The target was a putative restriction endonuclease domain-containing protein from Pseudomonadota.

Target sequence: MSTAEQLQQKYTYGDYLKWPEDGRWELIDGEPYAMTAPQRLHQDIVFELSRQVGNYLQGKPCKGYTAPFDVRLPRKDEADANVETVVQPDLSVICDPTKLDKQGCRGAPDWIVEVLSPYTALKDMNTKRSLYQLHGVQEYWIIHPEDRWLLVYTLDEQGRYGQPGVFGMDEATAVQRFPDLSIDWSFMAAI

Starting minibinder sequence: GLTPEELDKLDRKARFKLRVYKVNITENADDEIVSGEALEEFNKTIEEMKENGIDVEEALEALKQ

In silico complex, binder last:
């Protein structure tokens, strides 16, 4: 029996829901990826972004969420038990309430923000970029906390991300999906 | 001209951009639109470094890491 035969099975959200609670995982096209605990700098950034975004969303129909929060990305109309992609973005903003249910989100958020750690850098740069483009995530931010840069991907008319905008944290960064929202990075001076 | 602090920031940003675009070129080699656009941005970053007197040869050597 070959190793390839033993690894042919792909996992689904149905399998994911049955897994022991002693670890945190994402699924990308049926392949499991272990999540690592976030460091303090990561949490400082996610918390402050959540405050700014939460204040902006007050009184608006969109909802913001932070990990842990399951976002299922079906390729078609398959039942949840058969969905092969489940991610947990650091911050998600969803404006279509029909995508929200008891388990989290089914379908692409309007805006995803992910804060890199040393253990997730490659996953967040290329694999996630391709995944989110495929599923129609309108805006995707990758934050590099140590170097204080961020990458901003936005979908064009053809549903493709071009090359990312590259921004520092010395000026506010406008959110294209929400043109009257800019993220203020001045808190980074204190951490 | 730029202050030493402004030049240092431009240098650090340019080096980060080169890394990003190199990854996009290599990881998307079979998508001529994506890899071509990434190469264009890479070259524009090189030109920006030259215009500001940044050592491009050193930056490219460091990028091999």
């Amino acid at each position: 029996m070959s190793t390839a035969e033993q690894l042919q099975q792909k996992y689904t959200y149905g399998d994911y829901l049955k897994w022991p609670e002693d670890g945190r995982w994402e699924l990308i096209d049926g392949e499991p990826y272990a999540m690592t605990a976030p460091q303090r700098l990561h949490q400082d950034i996610v918390f402050e972004l959540s405050r700014q975004v939460g204040n902006y969303l007050q009184g608006k129909p969109c909802k913001g969420y932070t990990a842990p929060f399951d976002v299922r990305l079906p390729r078609k109309d398959e039942a949840d038990a058969n969905v092969e992609t489940v991610v947990q973005p650091d911050l998600s903003v969803i404006c279509d309430p029909t995508k929200l249910d008891k388990q989290g989100c089914r379908g692409a958020p309007d805006w995803i923000v992910e804060v890199l750690s040393p253990y997730t850098a490659l996953k967040d740069m290329n694999t996630k970029r391709s995944l989110y483009q495929l599923h129609g995530v309108q805006e995707y931010w990758i934050i590099h906390p140590e170097d204080r840069w961020l990458l901003v991907y936005t979908l064009d008319e053809q549903g493709r991300y071009g090359q990312p905008g590259v921004f520092g944290m010395d000026e506010a960064t406008a959110v294209q999906r929400f043109p009257d929202l800019s993220i203020d990075w001045s808190f980074m001076a204190a951490i | 001209g730029l202050t030493p602090e402004e030049l240092d920031k431009l240098d650090r940003k340019a080096r980060f951009k080169l890394r990003v675009y190199k990854v996009n070129i290599t990881e998307n080699a079979d998508d001529e639109i994506v890899s071509g656009e990434a190469l264009e941005e890479f070259n524009k970053t090189i030109e920006e470094m030259k215009e500001n007197g940044i050592d491009v040869e050193e930056a490219l050597e460091a990028l091999k890491q």

All structures and outcomes were computed predictions, with nothing measured in a laboratory.

## Variant 1: E27H

Against the starting design, the first incumbent, E27H was predicted to give a poorer binder. Glu27, in binder helix 1, had rested against target Asn126. The variant could not be placed reliably on the target, so the histidine's contacts were unknown, and the replacement was dropped.

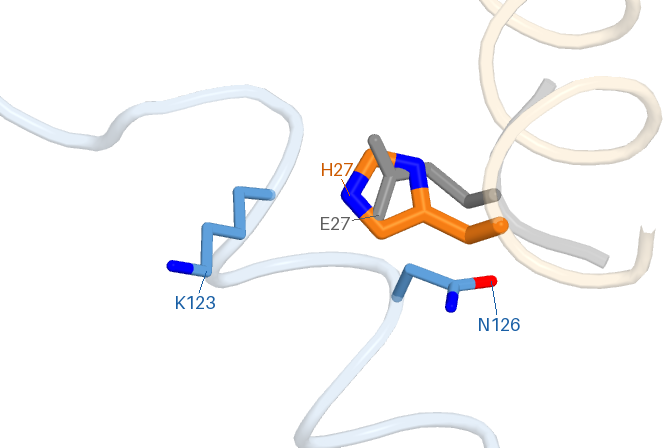
E27H near target Lys123 and Asn126, with the old side chain gray, the new one orange and target residues blue. The close-ups each come from a single predicted structure, whose polar contacts are dashed; the text goes by what most predictions agree on, which may be fewer bonds.

## Variant 2: K9D/K13A/R19V

K9D/K13A/R19V was modelled as a strongly affinity-reducing change and was discarded. In binder helix 1, Lys9 had formed a salt bridge with target Asp170, Lys13 had lain against target Trp149 and Val166, and Arg19 had grazed target Asp147. An aspartate facing Asp170 might be repelled, but no dependable pose emerged and the replacements could not be judged separately.

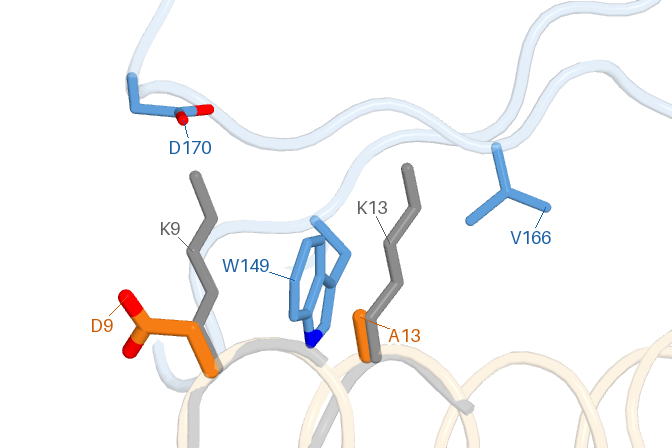
K13A and K9D overlaid on the incumbent's pose, with target Trp149, Val166 and Asp170.

## Variant 3: E27N

The predicted grip on the target loosened sharply with E27N, so Glu27 stayed. The binder's placement again became uncertain. Since both histidine and asparagine fared worse, glutamate's reach or negative charge may have suited the region around target Asn126.

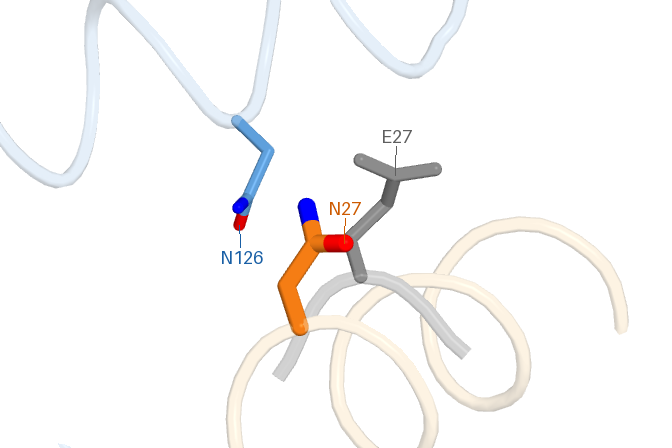
E27N beside target Asn126.

## Variant 4: A29P

Computed binding rose with A29P, and this variant became the incumbent. Neither alanine nor proline at this binder loop position made lasting target contact, but binder Tyr21 now leaned on target Gln163. Proline restricts the backbone and may have steadied the loop between helices 1 and 2.

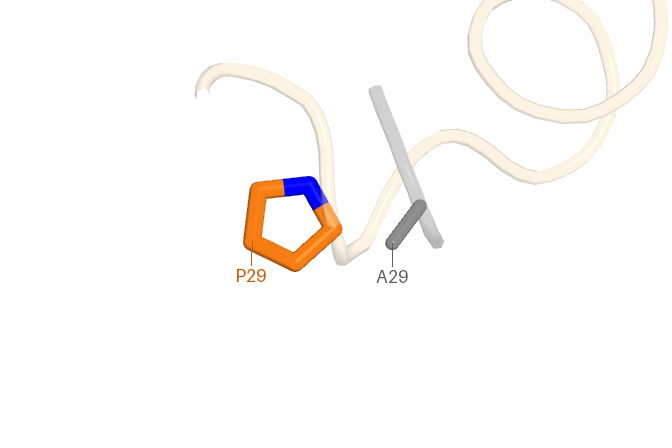
A29P, with no target residue close enough to draw.

## Variant 5: N24H

Against the incumbent, N24H was predicted to give a better binder and was carried forward. Asn24, in binder helix 1, had hydrogen-bonded to target Gln163. Histidine kept that bond, added one to target Tyr153, and packed against both residues as well as target Arg129 and Pro164. Its ring probably filled the site more fully while still offering polar partners.

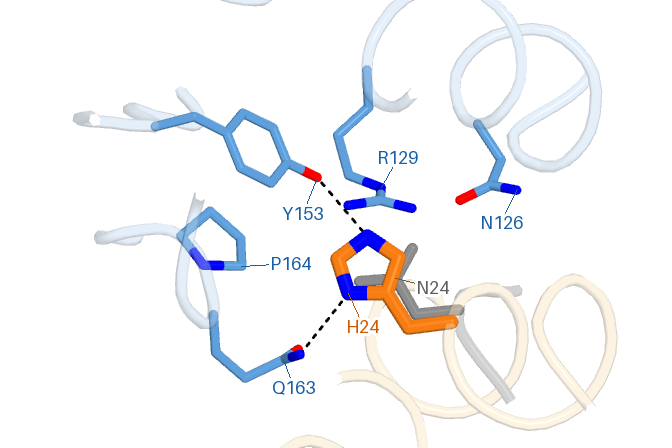
N24H among target Asn126, Arg129, Tyr153, Gln163 and Pro164.

## Variant 6: K13L

In the modelled complex, K13L was a strongly affinity-reducing change and was rejected. Binder Lys13 had lain against target Trp149 and Val166 and hydrogen-bonded to the Val166 backbone. Leucine retained only the Trp149 contact, suggesting that a shorter, nonpolar side chain could not replace lysine's long stem and amino tip.

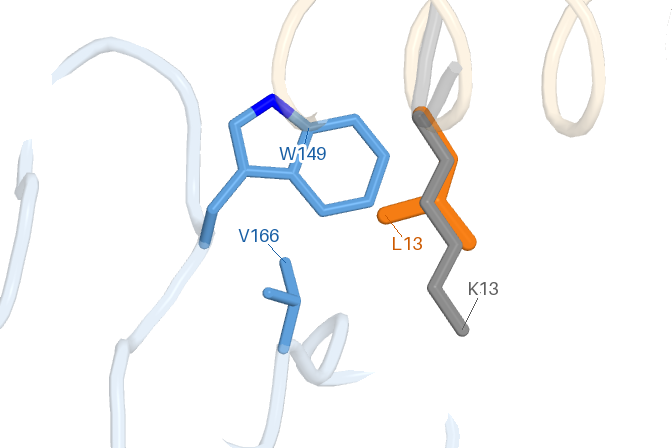
K13L beside target Trp149 and Val166.

## Variant 7: N28E

With N28E, the computed grip loosened greatly, and the incumbent stood. Asn28, in the binder loop, had hydrogen-bonded to target Asn126 and Arg129. Glutamate bonded to target Asn126 and Ser130 and formed a salt bridge with Arg129, but binder Arg19 and Glu27 lost their respective contacts with target Leu122 and Lys123. Accommodating the longer side chain may have shifted helix 1.

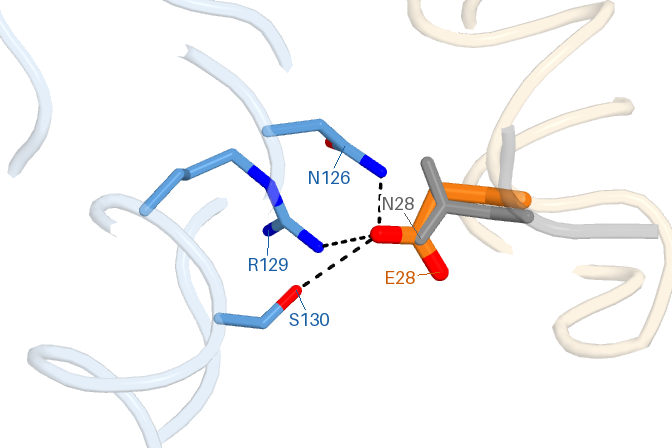
N28E with target Asn126, Arg129 and Ser130.

## Variant 8: A14L

Predicted binding dropped with A14L, and the variant was set aside. Neither residue at this helix 1 position engaged the target consistently. A salt bridge between binder Asp31 and target Arg160 disappeared, but the contacts did not explain that distant effect.

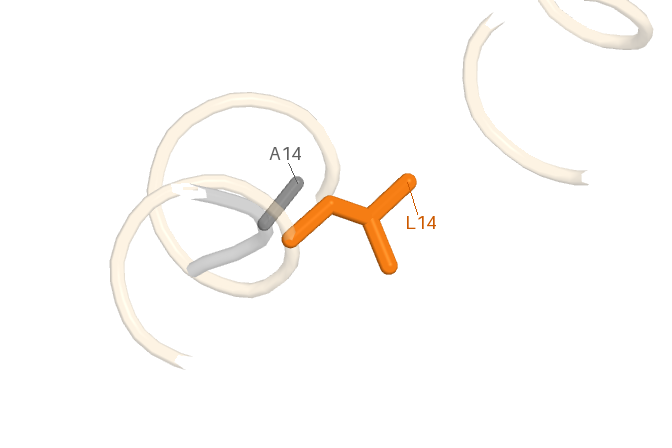
A14L, with no target residue within drawing range.

## Variant 9: V23Y

V23Y was predicted to leave a much poorer binder than the incumbent and was not kept. Val23, in binder helix 1, had nestled against target Leu122 and Lys123. The variant had no reliable pose, possibly because tyrosine was too bulky to sit against this target helix.

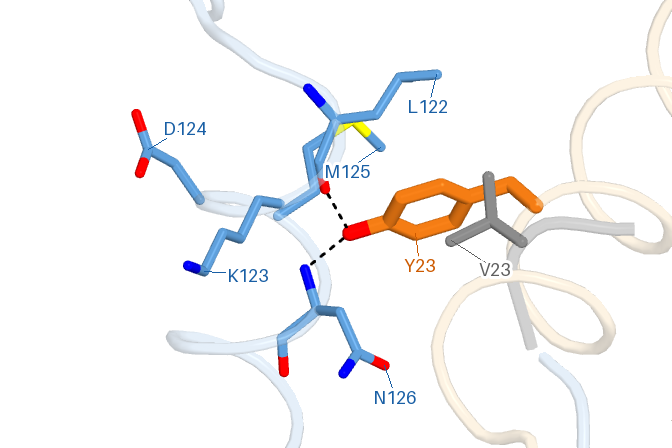
V23Y alongside target Leu122 through Asn126.

## Variant 10: A14L/V34F/E58S

A14L/V34F/E58S was computed to be affinity-enhancing, and all three replacements entered the incumbent. In binder helix 2, Phe34 preserved valine's backbone hydrogen bond to target Gln163 and added packing against target Arg129, Gly162 and Gln163. Binder positions 14 and 58, the latter in helix 3, had no persistent target contact before or after. Meanwhile, binder Lys13 released target Val166, and binder Glu27 released target Asn126. The aromatic ring was a plausible source of the gain, although V34F was not tested alone.

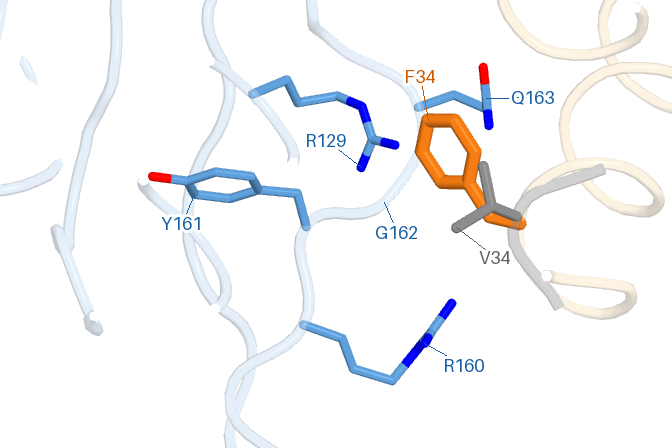
V34F with target Arg129 and Arg160 through Gln163.

## Variant 11: D31Y

The modelled grip slackened markedly with D31Y, which was discarded. Asp31, in the binder loop, had no stable target contact in the incumbent, yet the variant could not be placed with confidence. The contacts left this unexplained, though aspartate's earlier pairing with target Arg160 suggested a role for its charge.

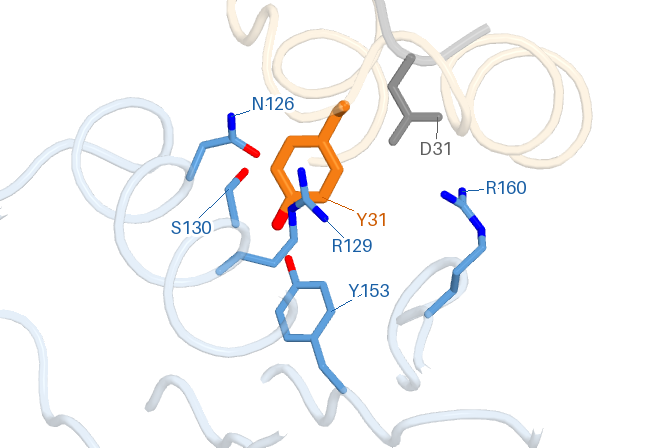
D31Y overlaid on the incumbent's pose, with target Asn126, Arg129, Ser130, Tyr153 and Arg160.

## Variant 12: F34A

Given F34A, predicted binding fell steeply, so Phe34 was retained. Alanine only brushed target Gln163, giving up the backbone hydrogen bond and the ring's packing. Renewed contacts of binder Lys13 with target Val166 and binder His24 with target Arg129 did not compensate, supporting the inference that the ring was an anchor.

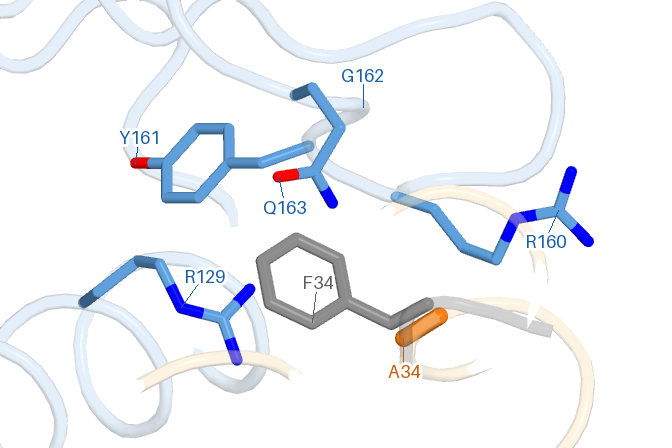
F34A with target Arg129 and Arg160 through Gln163.

## Variant 13: A38Q

Relative to the incumbent, A38Q was predicted to yield a far poorer binder and was rejected. Ala38, in binder helix 2, had skimmed target Gln163, and glutamine added only a glancing contact with target Pro164. Binder Tyr21 lost its packing and His24 its hydrogen bond to Gln163, while binder Phe34 left target Gly162. The larger residue probably crowded this target loop.

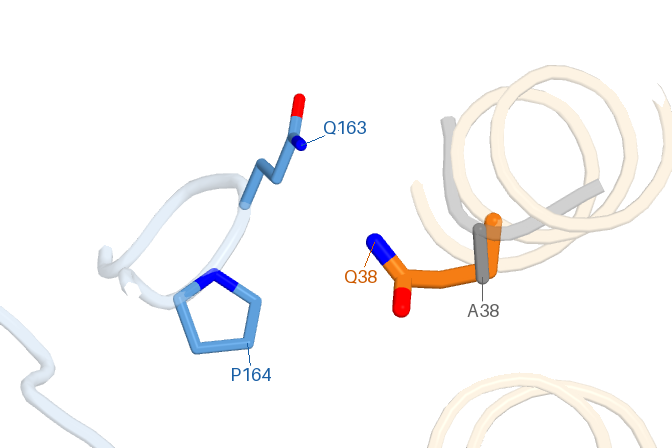
A38Q beside target Gln163 and Pro164.

## Variant 14: R12S/F34W/A38I

R12S/F34W/A38I was modelled as strongly affinity-reducing, leaving the incumbent in place. Binder Arg12, in helix 1, had lightly touched target Trp149, while binder Phe34 and Ala38 had faced target Gln163. No trustworthy pose was found. Enlarging both helix 2 residues may have overfilled that space, but no single replacement could be blamed.

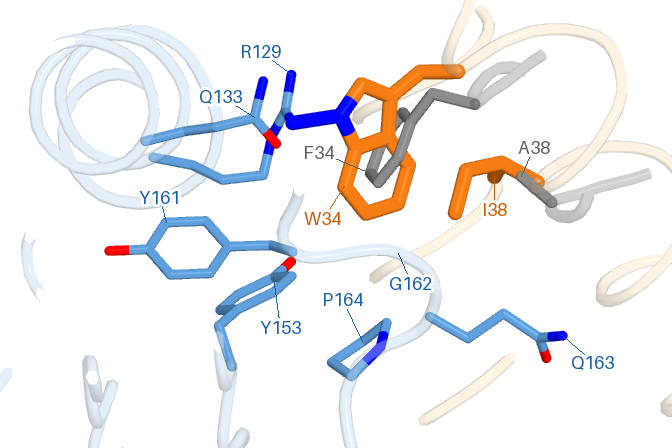
F34W and A38I with target Arg129, Gln133, Tyr153 and Tyr161 through Pro164.

## Variant 15: R19K/Y21S/H24N

The predicted grip loosened with R19K/Y21S/H24N, and none of these helix 1 replacements was kept. Binder position 19 exchanged a salt bridge with target Asp147 for packing against target Leu122, and Ser21 lacked tyrosine's contact with target Gln163. Binder Asn24 maintained hydrogen bonds to target Tyr153 and Gln163 but lost histidine's packing against Tyr153 and Pro164. This agreed with variant 5, although the effects were not separable.

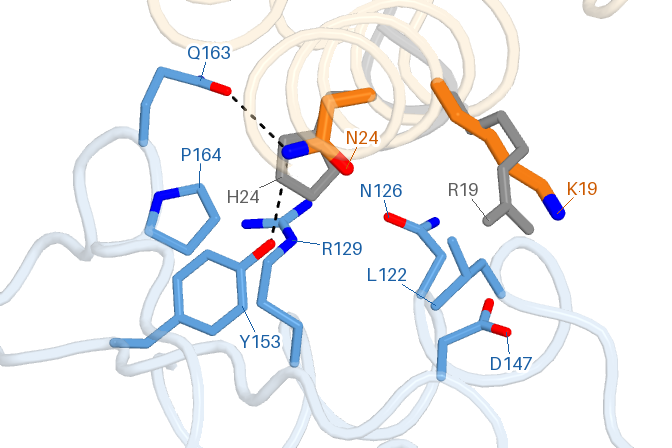
H24N and R19K with target Leu122, Asn126, Arg129, Asp147, Tyr153, Gln163 and Pro164.

## Variant 16: K9F

Computed binding rose with K9F, which joined the incumbent. Binder Lys9's salt bridge with target Asp170 gave way to phenylalanine packing against target Trp149 and Asp170, and binder Lys13 regained its hydrogen bond to the backbone of target Val166. Covering the tryptophan with another aromatic ring may have been worth more than the charge pair.

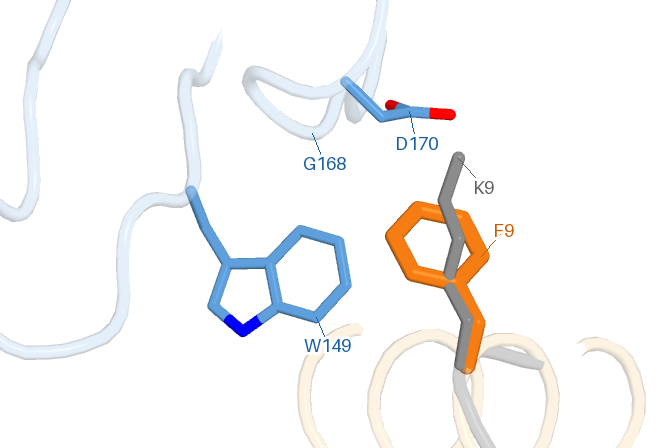
K9F with target Trp149, Gly168 and Asp170.

## Variant 17: F16W/H24Y/E37W

Against the incumbent, F16W/H24Y/E37W was predicted to give a much poorer binder and was discarded. In binder helix 1, Phe16 had sat among target His144, Trp149, Leu151 and Val166, and His24 had bonded to target Tyr153 and Gln163. Glu37, in binder helix 2, had just reached target Gly162 and Gln163. The variant's placement was unresolved; the larger rings may not have fitted, but none was tested alone.

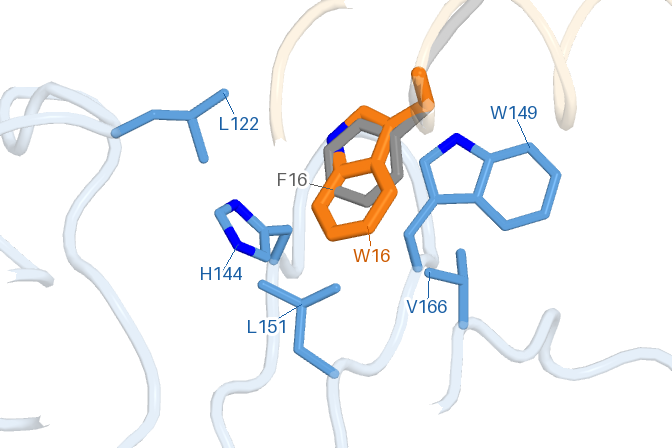
F16W overlaid on the incumbent's pose, with target Leu122, His144, Trp149, Leu151 and Val166.

## Final design and target preferences

The best design was variant 16, carrying K9F/A14L/N24H/A29P/V34F/E58S. It was predicted to bind far better than the start, with a confidently modelled interface.

Final sequence: GLTPEELDFLDRKLRFKLRVYKVHITENPDDEIFSGEALEEFNKTIEEMKENGIDVESALEALKQ

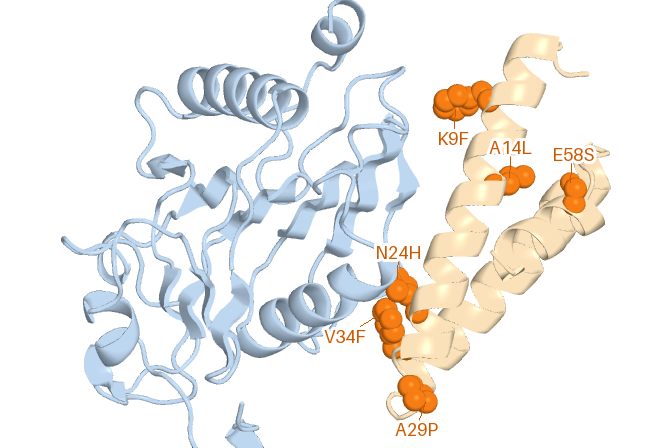
The final complex, with the target pale blue, the binder pale orange and side chains differing from the start as orange spheres.

The predictions favored a binder whose helix 1 covered the target's Trp149, Leu151 and Val166 patch with aromatic Phe9 and Phe16, nonpolar Val20, and the long side chains of Lys13 and Lys17. Around target Gln163, they favored a hydrogen-bonding ring at binder position 24, phenylalanine at 34 and a small residue at 38. Along the target helix spanning Leu122 to Ser130, the preferred binder residues were compact Val23, acidic Glu27 and short, polar Asn28, followed in the loop by Pro29 and by Asp31, which paired with target Arg160 in the final model.

The predictions argued against added bulk at binder positions 23, 31 and 38, leucine at 13 and removal of the ring at 34. They also disfavored glutamate at 28, where a new salt bridge came with the loss of neighboring contacts.